Designing a minibinder for an Alistipes DUF1573 protein

The target is a DUF1573 domain-containing protein from unclassified Alistipes, possibly just one domain of it.

Target sequence: MKKTALLILLTIGSLLAHAQQPPAEGGAVLGFETAKIDLGKVSKDEPKIIKFVYSNTGTKPLLITNVDVSCGCIAPEWSKQPLLPDRQDAITVRFDPRTKQGYTLLSLYVKSNSANGLQIVRIQAEVE

Starting binder sequence: QQQEEEEEEELERLMVAAERAMYEMFQRMKKRMMKRGGANEEAVERFVMRMMEKFVEQMRLILLLA

Here is the predicted structure of the unmutated complex.
Amino acid sequence: MKKTALLILLTIGSLLAHAQQPPAEGGAVLGFETAKIDLGKVSKDEPKIIKFVYSNTGTKPLLITNVDVSCGCIAPEWSKQPLLPDRQDAITVRFDPRTKQGYTLLSLYVKSNSANGLQIVRIQAEVE
Amino acid sequence: QQQEEEEEEELERLMVAAERAMYEMFQRMKKRMMKRGGANEEAVERFVMRMMEKFVEQMRLILLLA
């Protein structure tokens, strides 16, 4: 059962990759090291700095064009310069927990010229 | 415990997929509003951000109740 499902998933994935033909369309590919960072318990009095490390696993320079946020309590900073293939950088996020209380889930919407499109990364915390 | 972790992971994946769809819908709505208004960019951006914030908060509440 699991082996059969894995084979089906592998064949579907291969067909989708072939249909897209990434080498012919060649481009930047945005990959985050981790899509969610859990800060655990945080104090309302302590702003936090979080880094989302990303890399360009494609064949063309990667440019982050914008980072939208789900809450004004987070302020992202990112490089406005293209990231060459096989290099890495980070989006630095300042989180001000003063307006939050209890379990908090925050999203960043990372837009780029990447072939894999919009990427979402998240911050989780329990604010006390 | 293994089953609870798998259910949480699946729910989170569904919520991320829903969040992506909602974000894309609001970006299309923003584009339409900007075409009509032109001069209201900051107000449109604040409106869209507030709507996304409310959506994420509702998803958070669903996670807490589950």

Every structure and binding effect described here is a computed prediction, not a measurement.

How does a candidate with L to A at position 64, in the binder's second helix, bind compared with the starting design, our first incumbent?

Prediction: about as well, so the incumbent stays. L64 rests against the target's Y103, and alanine offers much less surface to that ring. The candidate cannot be placed on the target with confidence, so this is only weak evidence that the leucine is dispensable.

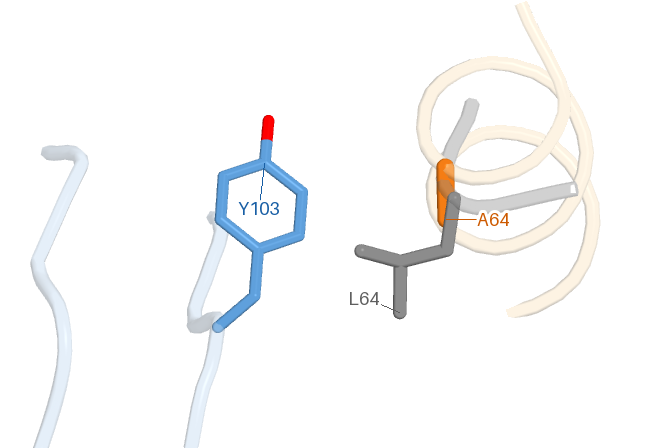
L to A at binder position 64 beside target Y103, with the old side chain gray, the new one orange and target residues blue. Here and below, any dashes link polar atoms that lie close in one sampled model; some don't hold up in repeat predictions, and the text doesn't count them.

Is L to I at position 63, one step back along that helix, harmful or helpful to the complex?

Prediction: neither, and the change is not kept. Leucine grazes the target's Y103 and L105, while isoleucine settles against Y103. The two are equally large and nonpolar, which may explain why the closer contact brings no clear gain.

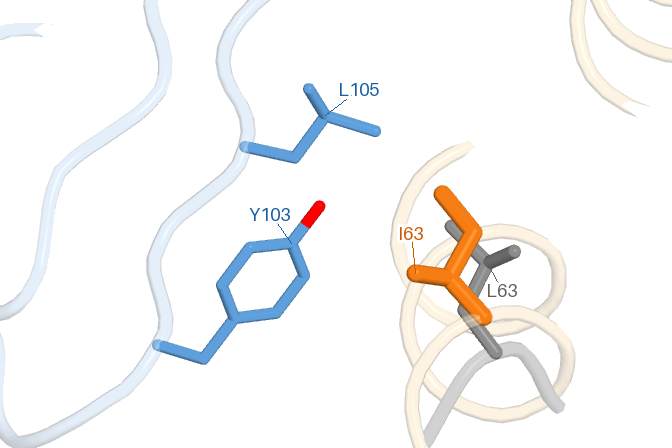
L to I at binder position 63, with target Y103 and L105.

Is R to A at position 20, in the first helix, an improvement or a regression?

Prediction: it performs on par, leaving the incumbent in place. R20 lies against the target's L118 and hydrogen bonds to its backbone, whereas alanine only brushes L118 and I120. Meanwhile the binder's V16 gains contact with target I120, and its Y23 with target K111, perhaps offsetting the loss.

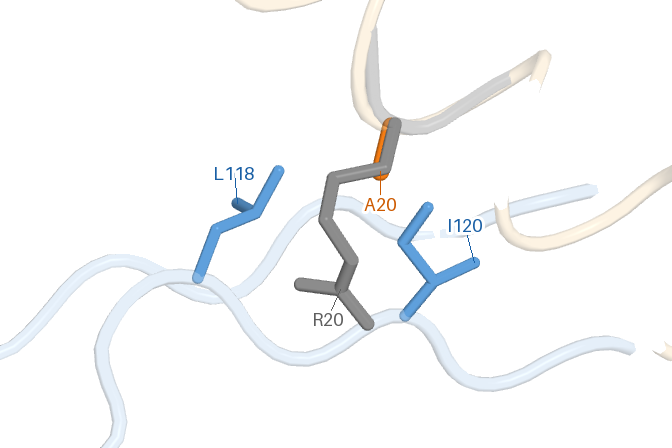
R to A at binder position 20, with target L118 and I120 and the old binder overlaid on the new pose.

How does binding compare with the incumbent's after E to A at position 19, also in the first helix?

Prediction: it is weaker, and the glutamate stays. E19 hydrogen bonds to the target's S107 and Y109, lies against Y109 and I120, and forms a salt bridge with R122. Alanine can supply neither the hydrogen bonds nor the charge, a likely reason for the decline, though the candidate's pose is uncertain.

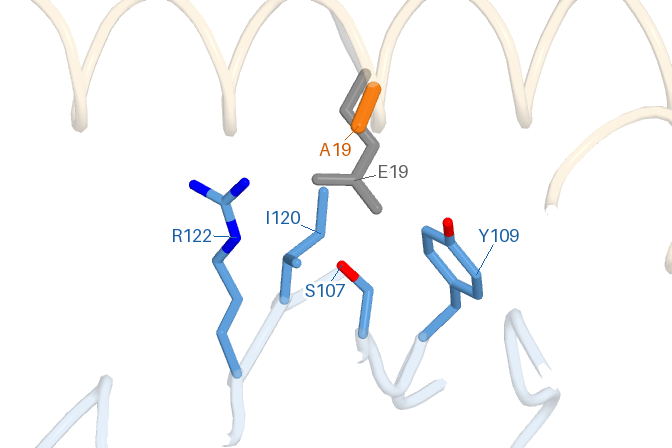
E to A at binder position 19, overlaid on the earlier pose, with target S107, Y109, I120 and R122.

Is it harmful or helpful to combine E to Y at position 8 and M to L at position 34, in the first helix, with R to A at position 46 and M to Q at position 59, in the second?

Prediction: helpful, and this candidate becomes the incumbent with all four changes. None of the old residues holds a steady contact with the target, nor do the new L34 and A46. Y8 lightly touches target Y103, and Q59 hydrogen bonds to target R122, which loses its salt bridge with the binder's E12. A glutamine amide suits an arginine partner, but the gain cannot be assigned to any one change.

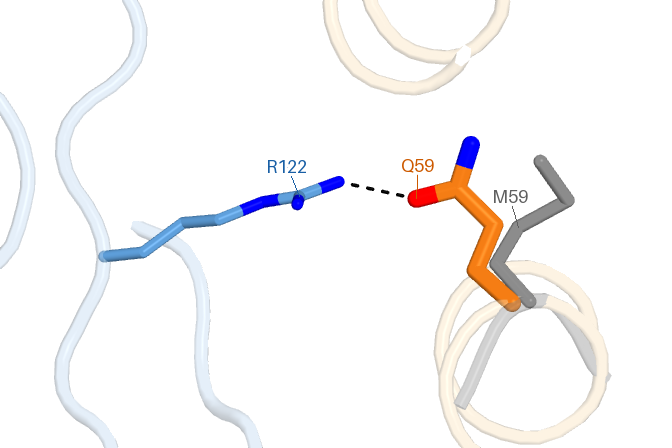
M to Q at binder position 59, with target R122 and the old binder overlaid on the new pose.

Does A to M at position 39, in the loop between the helices, improve on the incumbent or fall behind it?

Prediction: it comes out level and is set aside. Neither residue makes lasting contact with the target, so the larger side chain apparently has nothing to grip.

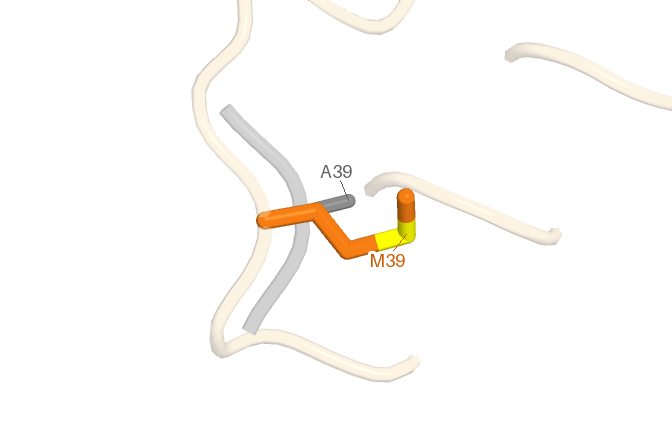
A to M at binder position 39, with no target residue near enough to draw.

How does a candidate with M to L at position 15, in the first helix, bind relative to the incumbent?

Prediction: more tightly, making it the new incumbent. Both residues just skim the target's R122, so the contacts do not explain the gain. Leucine is less flexible than methionine and might steady the helix near the interface.

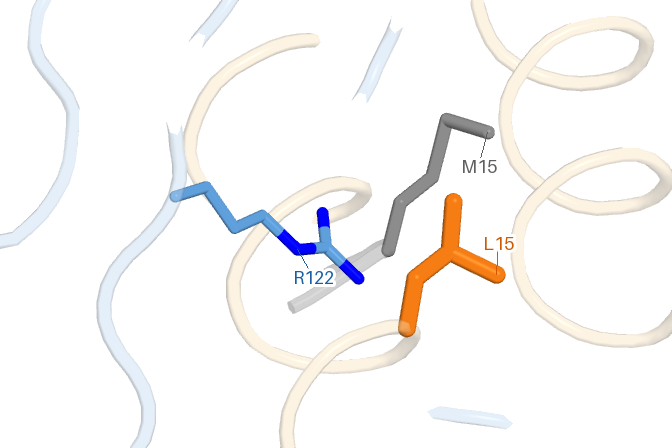
M to L at binder position 15, with target R122.

Is the complex harmed or helped by E to D at position 7, A to K at position 17 and Y to I at position 23, all in the first helix, together with A to W at position 66, the binder's tip?

Prediction: greatly harmed, and none is kept. No reliable pose emerges. Of the replaced residues, only Y23 has steady contacts: it hydrogen bonds to the target's D68 and packs against D68, Y109 and L118. Isoleucine lacks both the hydroxyl and the flat ring, making it the main suspect, although the other changes may contribute.

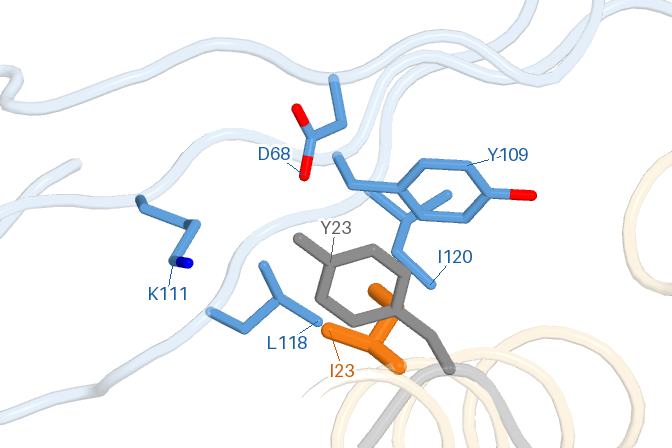
Y to I at binder position 23, overlaid on the earlier pose, with target D68, Y109, K111, L118 and I120.

Is K to A at position 35, late in the first helix, a step forward or back?

Prediction: neither, so the incumbent holds. Neither side chain engages the target. Elsewhere, the binder's M49 trades target C71 for V69, and its K30 approaches the like-charged target K111, with no clear net effect.

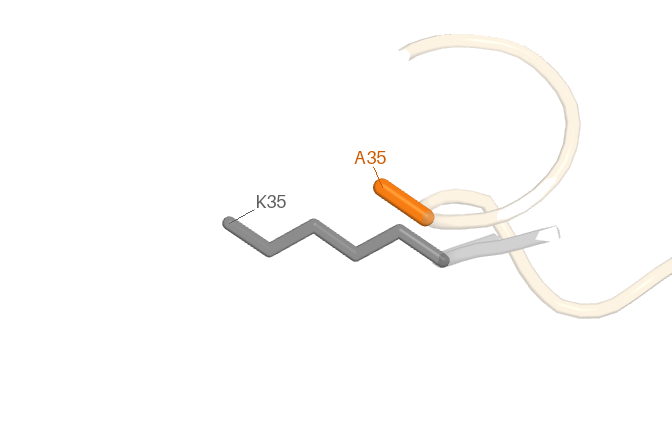
K to A at binder position 35, with no target residue near enough to draw.

How does R to K at position 60, in the second helix, affect binding?

Prediction: it stays much the same, and the change is dropped. Arginine leans on the target's Y103 and L105. Lysine keeps the Y103 contact and hydrogen bonds to that residue's backbone, while the binder's A17 meets target L16. One long, positive side chain seems to serve about as well as the other.

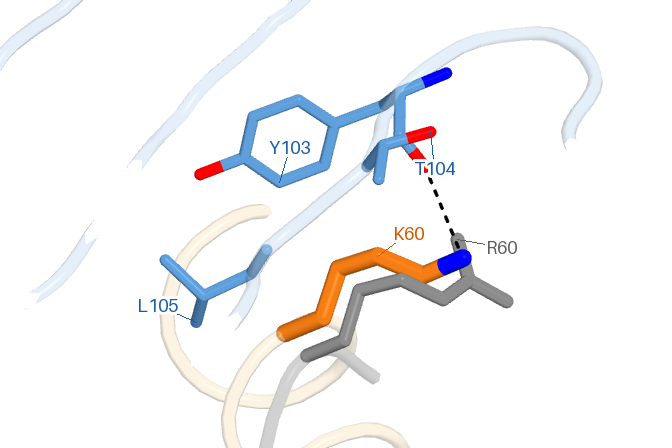
R to K at binder position 60, with target Y103, T104 and L105.

Does E to K at position 24, in the first helix, hurt or help?

Prediction: it is roughly neutral and is not carried forward. Glutamate only grazes the target's L118, while lysine rests against it. Leucine has no charge to pair with, which may be why the reversal matters so little.

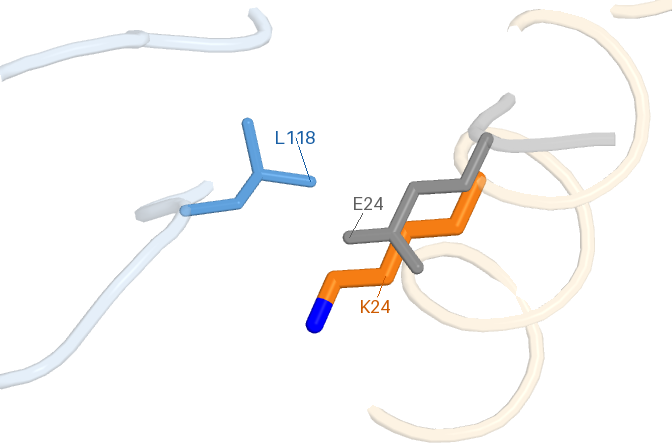
E to K at binder position 24, with target L118.

Is E to H at position 53, in the second helix, an improvement or a regression?

Prediction: neither, and the incumbent remains. A salt bridge with the target's K100 gives way to a hydrogen bond with the backbone of its S70. The binder's V56 also gains contact with S70, while its M49 leaves target C71 and its E45 nears the like-charged target D68. These gains and losses may roughly cancel.

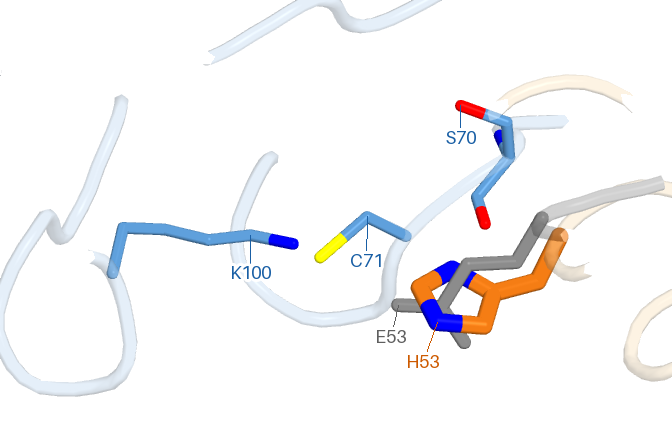
E to H at binder position 53, with target S70, C71 and K100.

How does binding fare with E to A at position 4, R to Y at position 20 and Y to N at position 23, in the first helix, plus R to I at position 60, in the second?

Prediction: it is far weaker, and all four are discarded. E4 has no steady partner, but R20 holds the target's L118, Y23 its D68, Y109 and L118, and R60 its Y103 and L105. The candidate has no dependable pose to show what replaces these contacts. Loss of Y23 again accompanies a steep decline, which suggests its importance without isolating it.

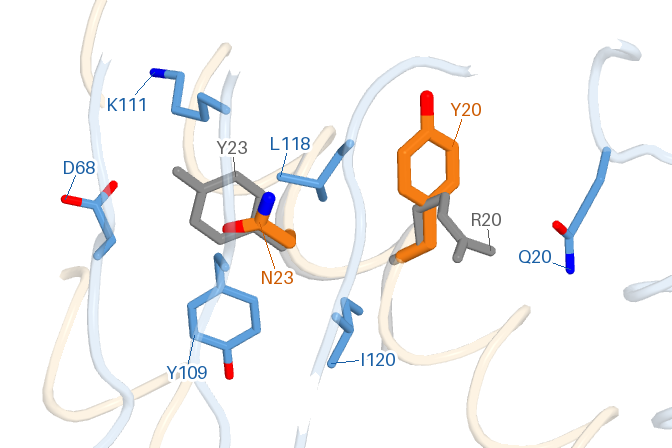
Y to N at binder position 23 and R to Y at position 20, overlaid on the earlier pose, with target residues including D68, Y109, K111 and L118.

Is E to F at position 19, in the first helix, harmful or helpful?

Prediction: very harmful, so E19 stays. A phenyl ring might seem suited to the target's Y109 and I120, but it cannot reproduce glutamate's hydrogen bonds to S107 and Y109 or its salt bridge with R122. The model finds no convincing placement, and crowding may add to the loss of polar contacts.

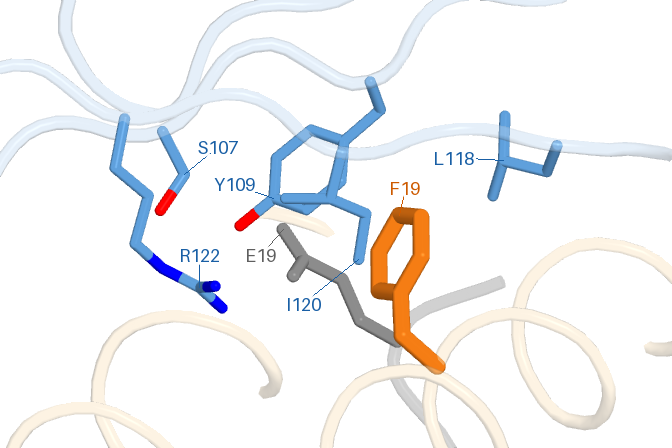
E to F at binder position 19, with target S107, Y109, L118, I120 and R122.

Is E to Y at position 19 an advance on the incumbent or a regression?

Prediction: a large regression, also discarded and again without a trustworthy pose. Tyrosine has a hydroxyl for hydrogen bonding, but it is bulky and uncharged. Taken with alanine and phenylalanine, it suggests that the site formed by target S107, Y109 and R122 prefers a carboxylate.

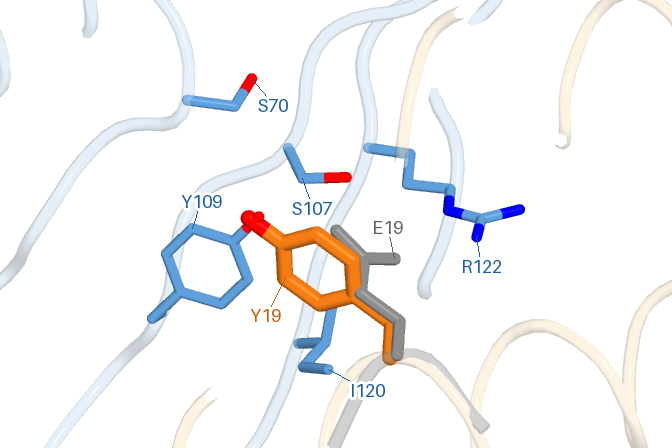
E to Y at binder position 19, overlaid on the earlier pose, with target S70, S107, Y109, I120 and R122.

How does a candidate with R to G at position 60, in the second helix, bind compared with the incumbent?

Prediction: much more tightly, and it takes over as incumbent. Arginine packs against the target's Y103 and L105, which glycine scarcely reaches. However, the binder's V16 now meets target R122, and its M49 meets target V69 and S70. Glycine usually destabilizes a helix, but here removing a long side chain may let the binder seat better. That would also fit lysine's lack of benefit.

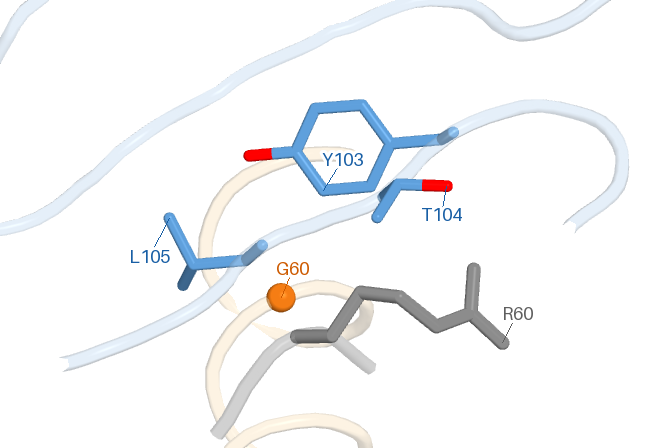
R to G at binder position 60, with target Y103, T104 and L105.

Is it harmful or helpful to make E to K at position 4 and E to D at position 19, in the first helix, along with G to V at position 60, in the second, and A to V at position 66, at the tip?

Prediction: harmful, so the incumbent stands. K4 loses the salt bridge that E4 now makes with target K2. D19 keeps glutamate's hydrogen bonds and salt bridge, and position 66 stays clear of the target. V60 presses on target Y103, while the binder's M49 loses target V69 and S70 and its Q27 loses a hydrogen bond to target K111. Refilling position 60 may undo the improved seating, but the changes cannot be separated.

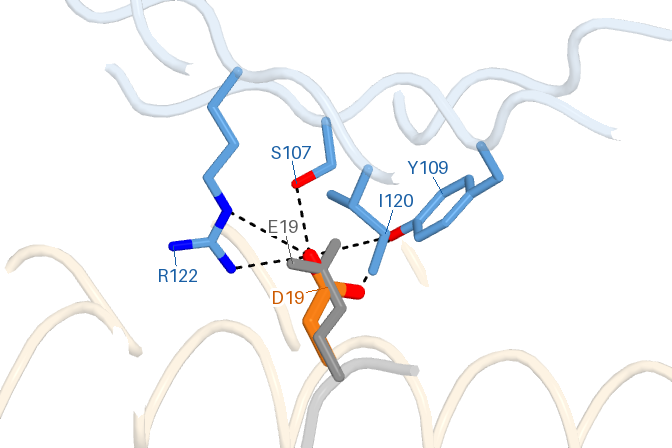
E to D at binder position 19, with target S107, Y109, I120 and R122.

Does R to A at position 36, at the end of the first helix, improve or worsen binding?

Prediction: it performs on par and is not adopted. Neither residue has a steady target partner. The binder's V16 loses contact with target R122, and its Q27 with target K111, so neither contact looks essential.

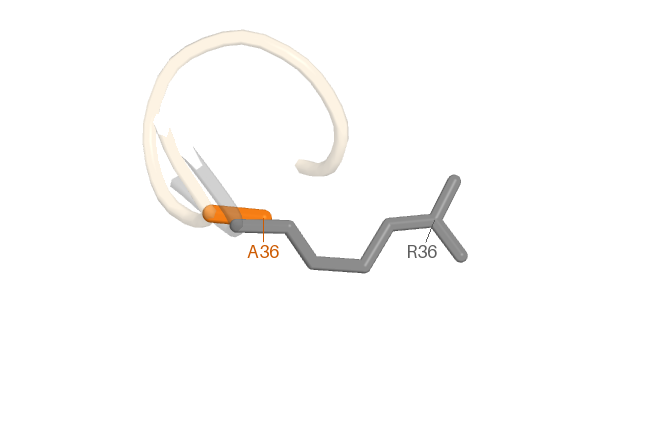
R to A at binder position 36, with no target residue near enough to draw.

How does binding compare after E to H at position 7 and E to D at position 24, in the first helix, with E to K at position 53 and L to Y at position 63, in the second?

Prediction: it is far weaker, and the incumbent is retained. Position 7 stays out of contact, and D24 gives up a light touch on target L118. K53 rests on target S70 but cannot form the salt bridge with target K100, whose charge it now shares. Y63 packs on target Y103 and L105, which leucine only grazes, and hydrogen bonds to target R122.

Elsewhere, the binder's E12 regains target R122 and its M49 reaches target D68 and Y109. Against that, the binder's V16, Y23 and Q27 lose contacts with target I120, D68 and K111, respectively. The first helix may be sitting less well, though no single change can be blamed.

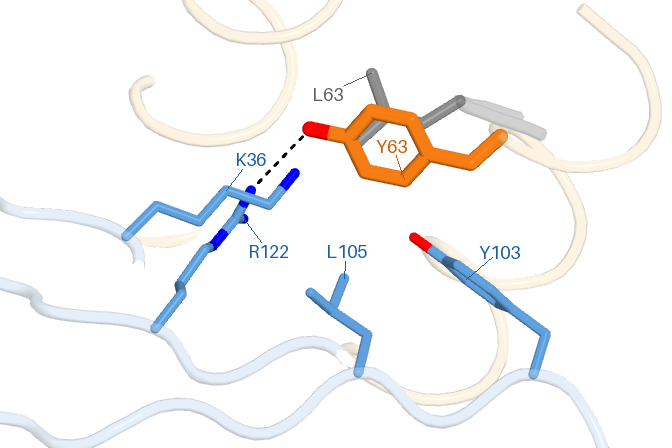
L to Y at binder position 63, with target K36, Y103, L105 and R122.

The best design overall is the incumbent carrying E to Y at position 8, M to L at positions 15 and 34, R to A at position 46, M to Q at position 59 and R to G at position 60. It is predicted to bind far better than the starting design, with a confidently modelled interface.

Final binder sequence: QQQEEEEYEELERLLVAAERAMYEMFQRMKKRMLKRGGANEEAVEAFVMRMMEKFVEQQGLILLLA

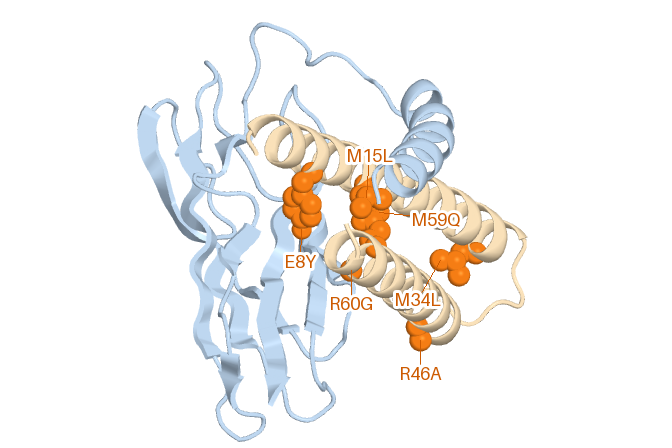
The whole final complex, with the target pale blue, the binder pale orange and side chains that differ from the start as orange spheres.

What does this target want from a binder? The predictions favor, above all, a carboxylate at binder position 19 facing target S107, Y109 and R122, with glutamate the best supported choice. They also favor tyrosine at position 23, its ring against target Y109 and L118 and its hydroxyl bonding to D68 and K111, although it is only ever replaced alongside other changes. Glycine is preferred at position 60, beside target Y103 and L105, and leucine over methionine at position 15.

Nonpolar side chains fill out the modelled interface: binder V16 on target I120 and R122, M49 on target V69 through G72, M52 on Y109, V56 on L105 and L64 on Y103. Binder L11, L14, A17 and I62 cover the target's helical L9, L16 and I8. Among the polar contacts, binder Q59 bonds to target R122, and binder E4, E12, E53 and E57 pair with the target's lysines K2, K36 and K100. Most of these are not tested alone, and single changes at binder positions 20, 24, 35, 36, 39, 53 and 63 make little predicted difference.

The predictions argue against alanine or an aromatic ring at position 19, against a long side chain at position 60 and, less directly, against giving up Y23. They also caution against judging a change by its own contacts, since the position that brings the large computed gain ends up scarcely touching the target.